Interviewer: What is the target?

Designer: It is a CHCH-CHCH-like Cx9C domain-containing protein of the IMS import disulfide relay system, from Metakinetoplastina. The sequence may cover just one domain.

Interviewer: We start with a 65-residue minibinder. The target sequence is: MSSDSAQASNENMQLLLTKLMTDRFCAHEASDLDACIQNFVPQHIDGSYVDQSLQRRGMKKCEPYQDVARKCMSDDKKQNAIFRAAAKVPQCRQEQRVLEKCQRQHGRDCEKEALELIYCGMVHLVQRQKKAAASGAPLE

The starting binder is: MTIEEFEKLMKELQEKVENGEMSEEEVKKVFEEHYKEAKKLGNPKVRFIKIRMEFFLKLISLKNQ

Structure prediction before any mutation:
């Protein structure tokens, strides 16, 4: 069966793009929002009851931070930089060739091939970032 | 339509949902209608624009939680 189950695929793409946008471009904005949430939004930690009314009020206090983070996360130039990097990942050479073949067939819909390439590329970019973070972690 | 026109459409729809002029559902419907035509270009950037629009709508949806 094809991967036309768009919801699961879309959720994975959104998670990858969220992490890449945050780590590469929007770390300060995400950190400020996280700090606001930690200060004002009660969180469920150990199965304890959490009052939803207090959570909603806390999130309202953090709306300016949400707005700033959202604008950073939706920046066109930053998003396109990620897609350009993902399209060039060496581990995705087969996906690159498949897309190139599809593009040579004028008028053909290459939606699936483009999606597979970007998904492959973003997966490896996230893995590369995890390895860099692990190697750059304090050797305390 | 060109890929530049399709991207401009996406940005216009994003502005309309942010300013309350259109609902998320209205924007999704209009975007998908134009996406069907834009895919005929065969340009992979059209799929990337769709990914960006879906991501934007998710961010808007999270704001309303």
């Amino acid at each position: 069966m094809s991967s036309d189950s768009a919801q699961a695929s879309n959720e994975n793409m959104q998670l990858l793009l969220t992490k890449l946008m945050t780590d590469r471009f929007c770390a300060h904005e995400a950190s400020d929002l996280d700090a606001c949430i930690q200060n004002f939004v009660p969180q469920h930690i150990d199965g304890s009851y959490v009052d939803q009314s207090l959570q909603r009020r806390g999130m309202k206090k953090c709306e300016p931070y949400q707005d700033v983070a959202r604008k950073c996360m939706s920046d066109d130039k930053k998003q396109n930089a990620i897609f350009r990097a993902a399209a060039k990942v060496p581990q995705c050479r087969q996906e690159q060739r498949v897309l190139e073949k599809c593009q040579r067939q004028h008028g053909r819909d290459c939606e699936k091939e483009a999606l597979e390439l970007i998904y492959c590329g973003m997966v490896h970019l996230v893995q590369r970032q995890k390895k860099a973070a692990a190697s750059g972690a304090p050797l305390e | 339509m060109t890929i530049e026109e399709f991207e401009k459409l996406m940005k216009e729809l994003q502005e309309k949902v942010e300013n309350g002029e259109m609902s998320e559902e209205e924007v999704k419907k209009v975007f998908e209608e134009h996406y069907k035509e834009a895919k005929k270009l065969g340009n992979p950037k059209v799929r990337f624009i769709k990914i960006r629009m879906e991501f934007f709508l998710k961010l808007i949806s999270l704001k309303n939680q």

Where is the site?

Designer: It is mostly helical. The target offers hydrophobic side chains such as Leu17, Met73, Phe83 and Ile118, and charged ones such as Arg70, Asp76 and Glu111. The binder meets them mainly with its third helix. Every structure and binding effect here is computed, not measured. Each variant carries substitutions in the binder and is compared with the template, the best design so far.

Interviewer: Will the target be bound less tightly after Y35T+F55L?

Designer: Yes, far less tightly in the prediction. The binder's Tyr35 hydrogen-bonds to the target's Glu111, and its Phe55 rests against the target's Gln14, Leu17, Thr18 and Met73. The variant has no reliable placement. Shorter side chains may fall short of these partners, but either substitution could be responsible.

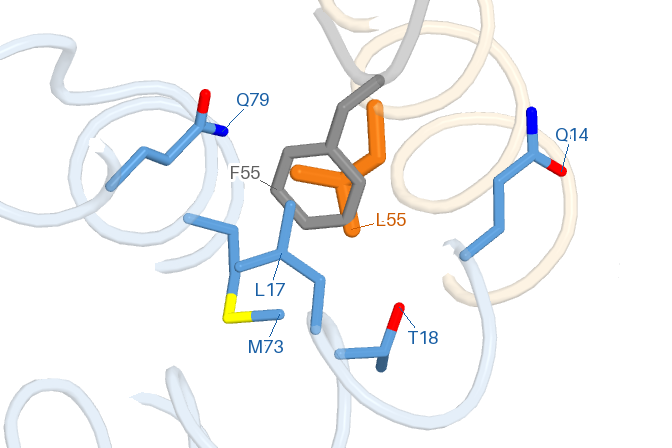
F55L near the target's Gln14, Leu17, Thr18 and Met73, with the old side chain gray, the new one orange and target residues blue. Dashes in these pictures mark polar contacts in a single prediction; the description keeps to bonds found in a majority of the models.

Interviewer: I only have budget for variants that improve binding. Does E54Q+K58H qualify?

Designer: It doesn't; predicted binding drops sharply. In helix 3, the binder's Glu54 grazes the target's Asn10 and Gln14, and its Lys58 leans on that glutamine. The variant cannot be placed with confidence, and such modest contacts don't explain so large a loss.

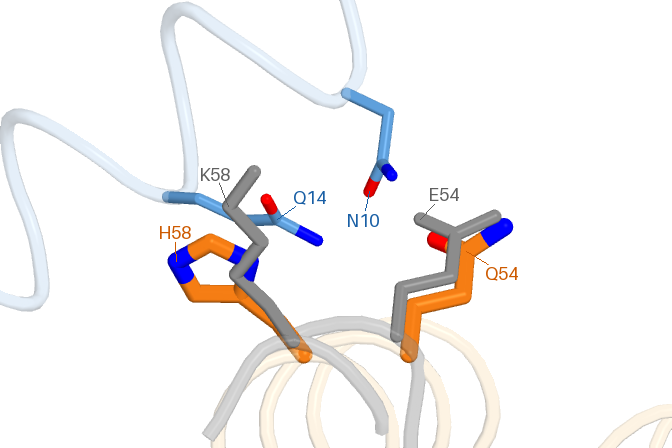
E54Q+K58H beside the target's Asn10 and Gln14.

Interviewer: In which direction does K50F push binding?

Designer: Steeply downward, as modelled. The binder's Lys50, also in helix 3, has no lasting target contact, yet phenylalanine there leaves the binding arrangement uncertain. No lost contact accounts for it.

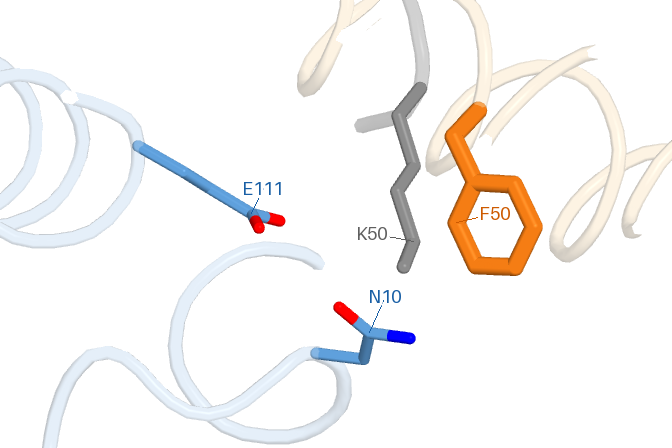
K50F with the target's Asn10 and Glu111.

Interviewer: I'm tempted to drop Y35D+E54Y from the panel. Would that mean missing a better binder?

Designer: No, drop it; expected binding declines greatly. Aspartate replaces the helix 2 tyrosine that bonds to the target's Glu111 and might repel that acid. Tyrosine adds bulk at the binder's lightly engaged position 54. With no trustworthy model of the complex, I can't separate their effects.

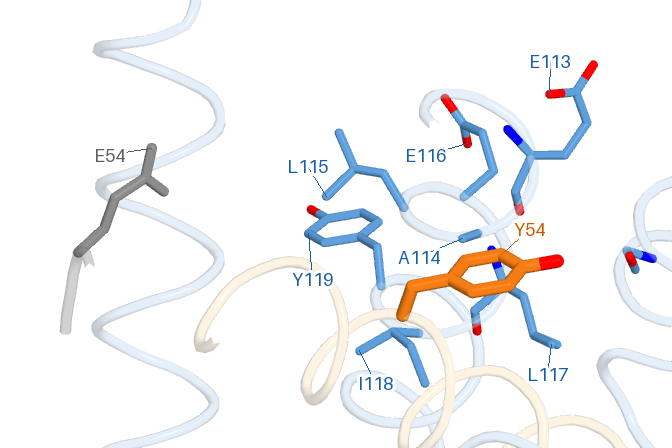
E54Y, laid onto the template's pose, with target residues including Glu95, Leu115 and Ile118.

Interviewer: Will R47Q+F55Y loosen the hold on the target?

Designer: Yes, considerably, according to the prediction, and no dependable arrangement emerges. The binder's Arg47 forms a salt bridge with the target's Glu111 and lies against Ala114 and Leu115. Glutamine cannot supply that charge, while tyrosine brings a hydroxyl to the partly hydrophobic surroundings of the binder's Phe55. Either might hurt.

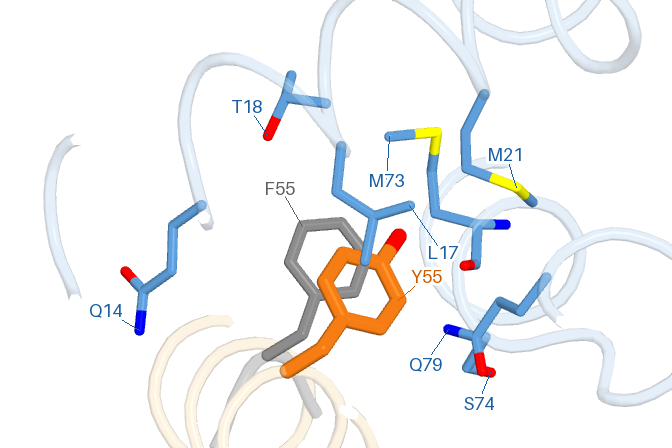
F55Y, laid onto the template's pose, near the target's Gln14, Leu17, Thr18 and Met73.

Interviewer: Does E7K earn a place in my budget?

Designer: It doesn't; computed binding falls a long way. The binder's Glu7, in helix 1, is close to the target's Asp76, so reversing its charge could in principle turn repulsion into attraction. Yet the variant has no convincing placement, which the contacts leave unexplained.

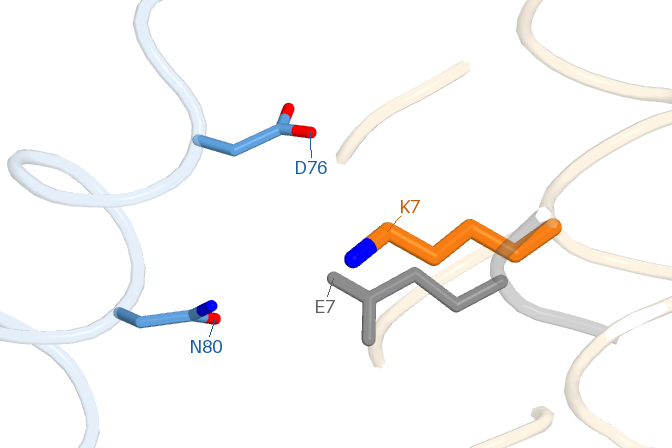
E7K near the target's Asp76 and Asn80.

Interviewer: Which way does L59E move binding?

Designer: Far downward, in the prediction. The binder's Leu59, late in helix 3, nestles against the target's Arg70 and Met73. Glutamate might pair with arginine, but it is a poor neighbour for methionine. The complex becomes uncertain, suggesting that leucine's hydrophobic fit matters.

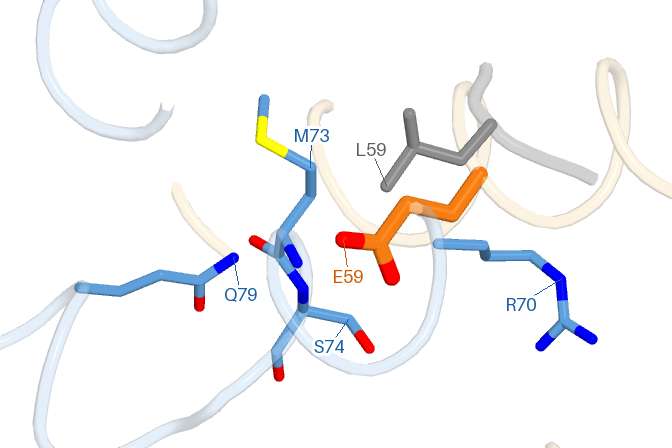
L59E, laid onto the template's pose, near the target's Arg70, Met73 and Ser74.

Interviewer: Would dropping Q14K+K39R mean missing a better binder?

Designer: Yes, keep it; it is predicted to bind better and becomes the template. The binder's Gln14, in helix 1, had no persistent contact. Lysine there forms a salt bridge with the target's Asp76 and a hydrogen bond to the backbone of Ser74, while the binder's Lys11 gives up its own bridge to that aspartate. In helix 2, Arg39 keeps lysine's bridges to the target's Asp109 and Glu111. The new contacts point toward Q14K, though this pair doesn't isolate it.

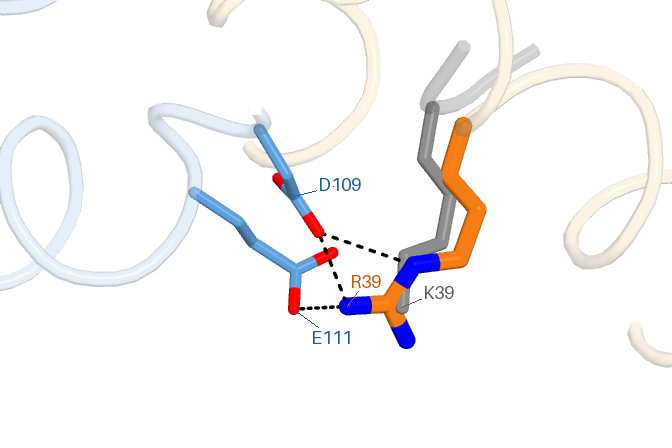
K39R beside the target's Asp109 and Glu111.

Interviewer: Will the target be held less tightly after L59V?

Designer: Yes, the modelled loss is large. In this template, the binder's Leu59 touches the target's Arg70, Met73 and Ser74, whereas valine only brushes Arg70. Being hydrophobic is apparently not enough; the position seems to need leucine's reach too.

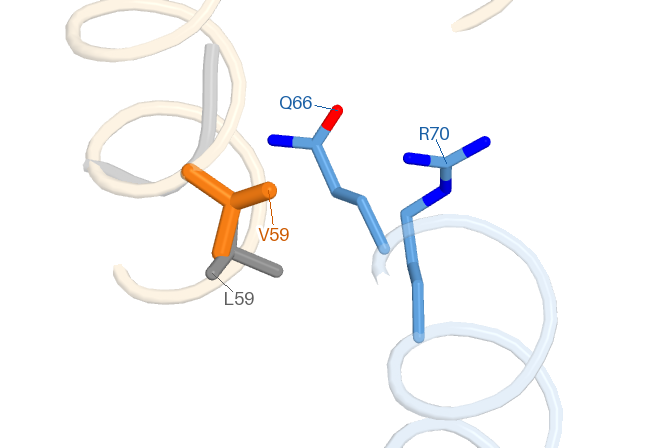
L59V, with the old binder laid onto the new pose, near the target's Gln66 and Arg70.

Interviewer: Does F56M qualify for my budget?

Designer: It doesn't; predicted binding goes far down, and the binder's placement is unclear. Its Phe56 only skims the target's Ser74, too little to explain this. The ring may help support the binder's own helices, but that is a guess.

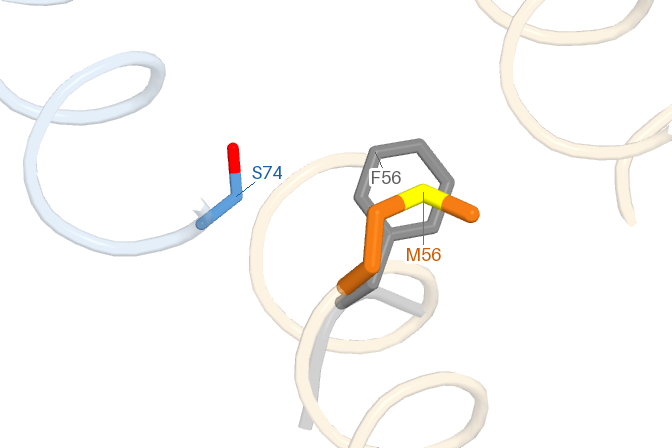
F56M beside the target's Ser74.

Interviewer: In which direction does P44R push binding?

Designer: Sharply downward, by the computation. The binder's Pro44, at the start of helix 3, sits against the target's Leu99 and Gln103. Arginine makes only glancing contact with those and their neighbours, and the binder's Phe48 loses the target's Ala114. A new salt bridge from the binder's Lys50 to the target's Glu111 doesn't compensate. Compact, rigid proline probably seats this helix end better.

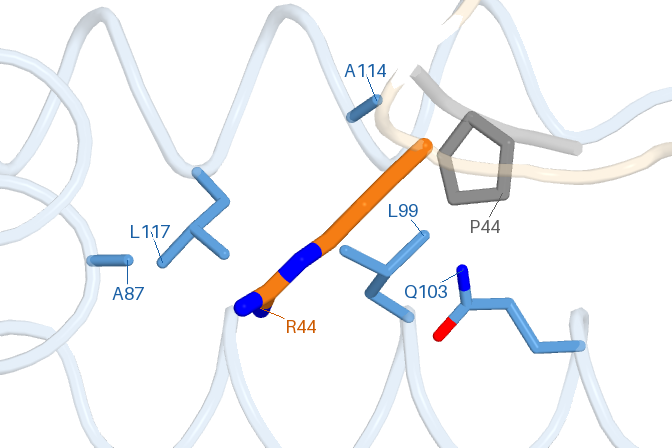
P44R among the target's Ala87, Leu99, Gln103, Ala114 and Leu117.

Interviewer: I'm tempted to drop G42K. Would I miss a better binder?

Designer: Yes, keep it; predicted binding improves, making it the new template. Gly42, in the binder's loop before helix 3, hardly reaches the target's Arg108. Lysine hydrogen-bonds to the backbone of the target's Gly107 and lies along Asp109, so its length and amino group seem to suit that loop. The binder's Pro44 also gains the target's Cys110 and Ala114, although its Tyr35 loses the bond to Glu111.

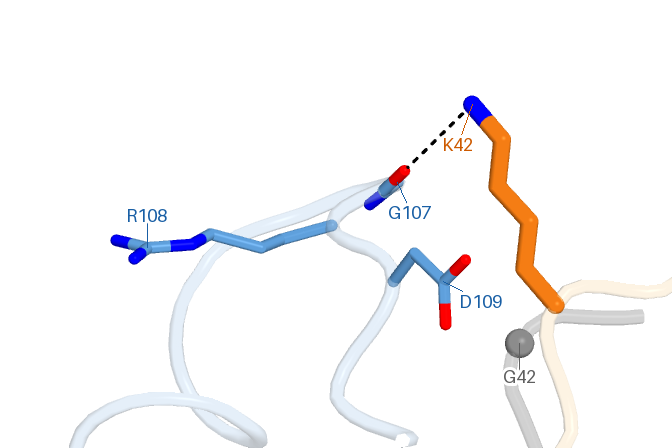
G42K beside the target's Gly107, Arg108 and Asp109.

Interviewer: Will binding be weaker after E18Y+F55E?

Designer: Yes, it is expected to be much weaker, with no credible placement. Tyrosine cannot make the salt bridge that the binder's Glu18 forms with the target's Arg70. Glutamate at 55 swaps a ring for a charge beside the target's Leu17 and Met73. Both are plausible causes.

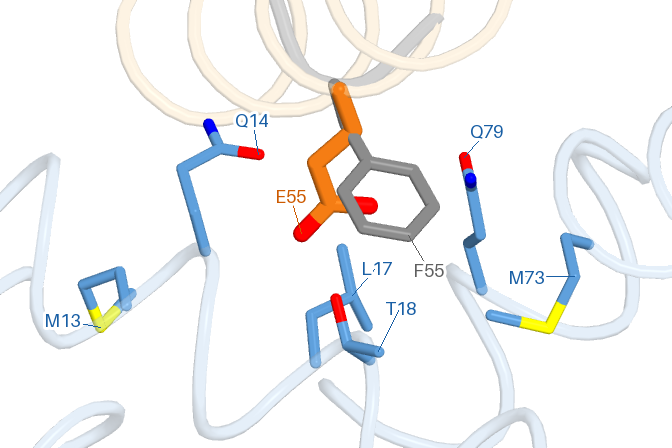
F55E, laid onto the template's pose, near the target's Gln14, Leu17, Thr18 and Met73.

Interviewer: Can my budget justify K42G+F56Y?

Designer: It can't; modelled binding drops heavily. Returning to glycine removes the binder's hold on the target's Gly107 and Asp109, and its Pro44 slips off Cys110. Tyrosine at 56 grazes the target's Ser74 just as phenylalanine does. The loop loss fits the earlier gain from lysine, but the added hydroxyl may also cost something.

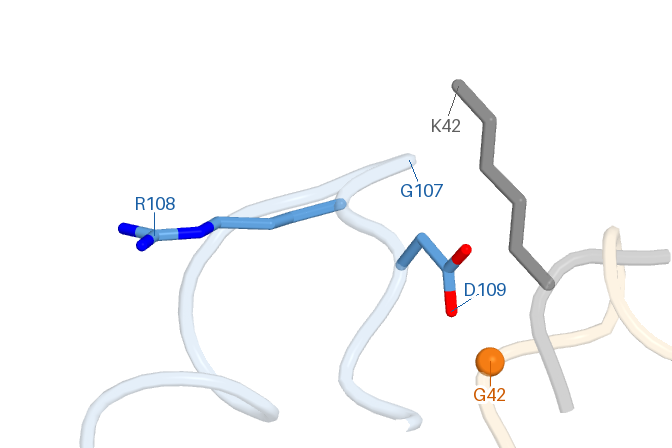
K42G beside the target's Gly107, Arg108 and Asp109.

Interviewer: Which way does I51F+K63Q move binding?

Designer: Upward, in the prediction, so this becomes the template. The binder's Ile51, midway along helix 3, makes only faint contacts. Phenylalanine fits against the target's Asn10, Met13, Gln14, Leu17 and Phe83, apparently filling spare room. Near the binder's end, Lys63 bridges to the target's Asp67 but sits close to the like-charged Arg70. Neutral glutamine hydrogen-bonds to both and rests on Gln66. Either substitution, or both, could supply the gain.

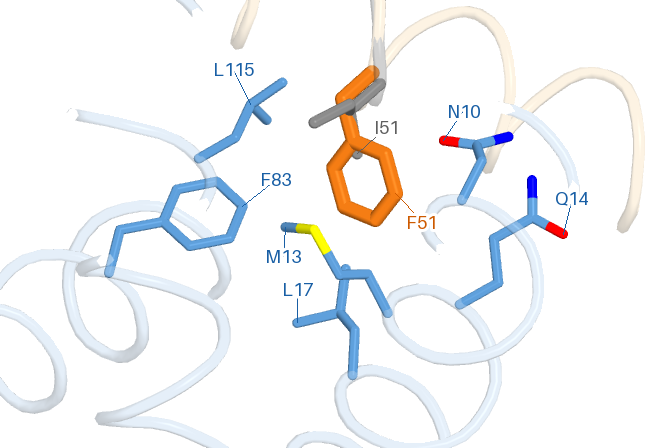
I51F among the target's Asn10, Met13, Gln14, Leu17, Phe83 and Leu115.

Interviewer: Would I miss a better binder by dropping Y35I+F51L?

Designer: No, drop it; computed binding declines steeply, and the complex is no longer well defined. The binder's Tyr35 now only brushes the target's Glu111, while its Phe51 is broadly engaged. Leucine may underfill the ring's space, but every variant replacing Tyr35 has also fared badly, so the cause stays open.

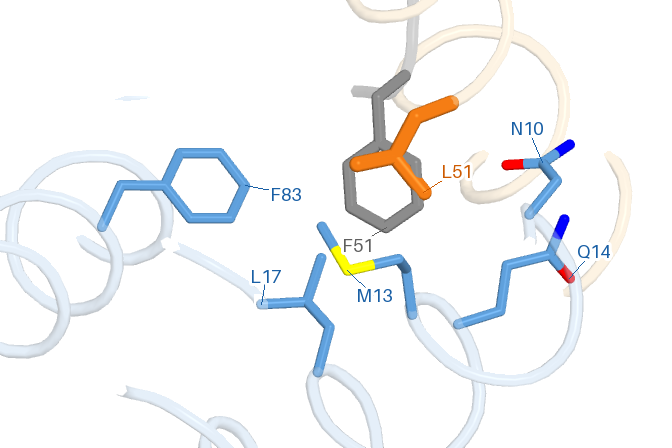
F51L near the target's Asn10, Met13, Gln14, Leu17 and Phe83.

Interviewer: Will the target be bound less tightly after I60E?

Designer: Yes, less tightly, as predicted. The binder's Ile60 lies against the target's Arg70, and glutamate keeps that contact while adding a salt bridge. However, the binder's Glu18 no longer presses against Arg70, and its Arg47 loses the bridge to the target's Glu111. The local gain may be outweighed by shifts elsewhere.

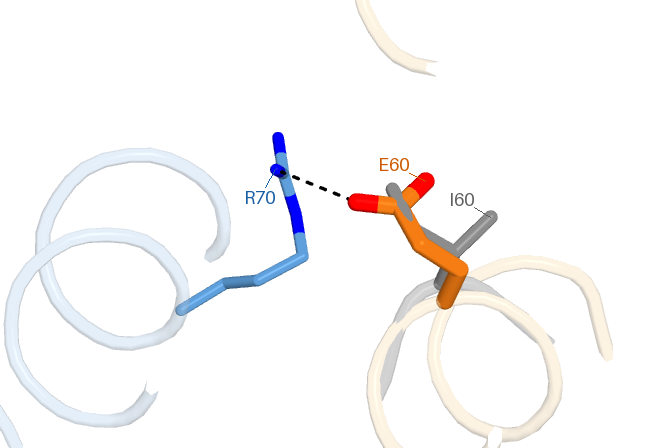
I60E beside the target's Arg70.

Interviewer: Does R39K qualify for my budget?

Designer: It doesn't; expected binding is about flat, so the template keeps arginine. Either side chain now only grazes the target's Asp109 and Glu111. That supports Q14K as the source of the earlier paired gain, though the template has changed since.

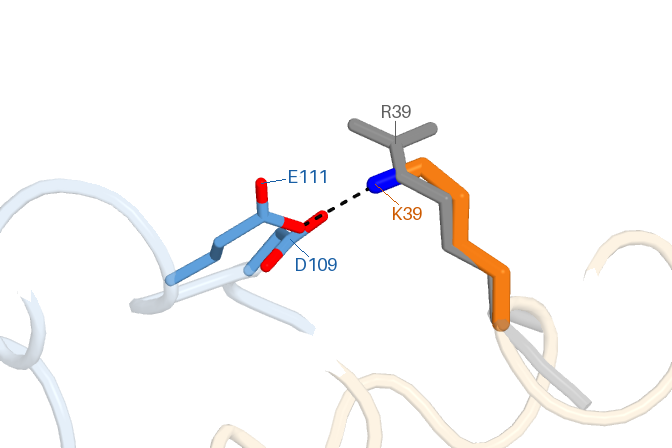
R39K near the target's Asp109 and Glu111.

Interviewer: In which direction does F48G+L59E push binding?

Designer: Downward, in the model. The binder's Phe48 fits against the target's Phe83, Ala114, Leu115 and Ile118, while glycine leaves only a trace of contact with Phe83. Glutamate at 59 keeps the target's Arg70 but loses Met73. Both give up hydrophobic contact. L59E alone cost more on the starting design, but the templates differ, so this says little about F48G by itself.

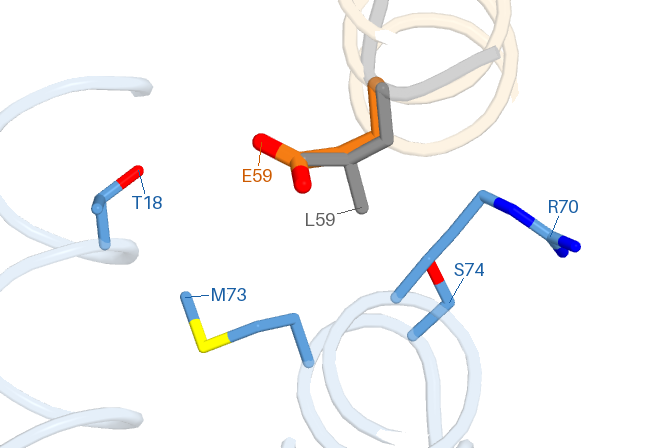
L59E near the target's Thr18, Arg70, Met73 and Ser74.

Interviewer: Which design comes out best overall?

Designer: The one carrying Q14K+K39R+G42K+I51F+K63Q. It is predicted to bind far better than the start, with a confidently modelled interface. Its sequence is: MTIEEFEKLMKELKEKVENGEMSEEEVKKVFEEHYKEARKLKNPKVRFIKFRMEFFLKLISLQNQ

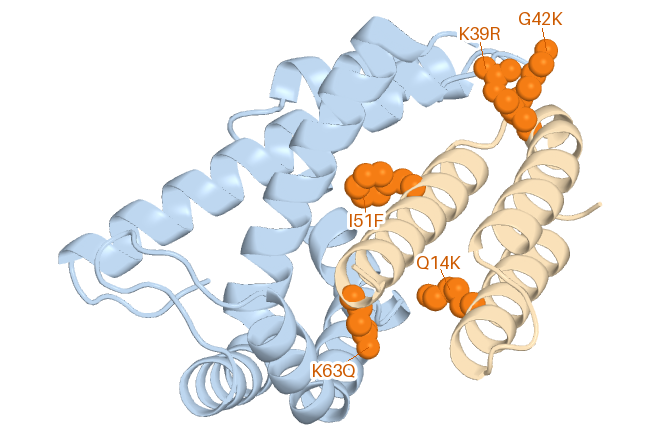
The whole final complex, with the target pale blue, the binder pale orange and side chains that differ from the start as orange spheres.

Interviewer: What does this target want from a binder?

Designer: The predictions favor a hydrophobic face on helix 3. The binder's Phe48, Phe51 and Phe55 cover the target's surface around Leu17, Met73, Phe83 and Ile118, though those positions changed only in pairs. Leu59 supplies the reach to the target's Met73, and Pro44, Phe56 and Ile60 each fare better than the single substitutions tried there.

Around that face, they favor well-placed polar groups on the binder: Lys14 for the target's Asp76, Lys42 for its Gly107 loop, Arg47 for its Glu111, Glu18 for its Arg70, and neutral Gln63 between its Asp67 and Arg70. Position 39 accepts lysine or arginine.

They argue against shrinking the hydrophobic side chains or replacing them with charges, even for a new salt bridge. They also warn against treating the binder's Glu7, Tyr35 or Lys50 as free to change just because they make little contact with the target.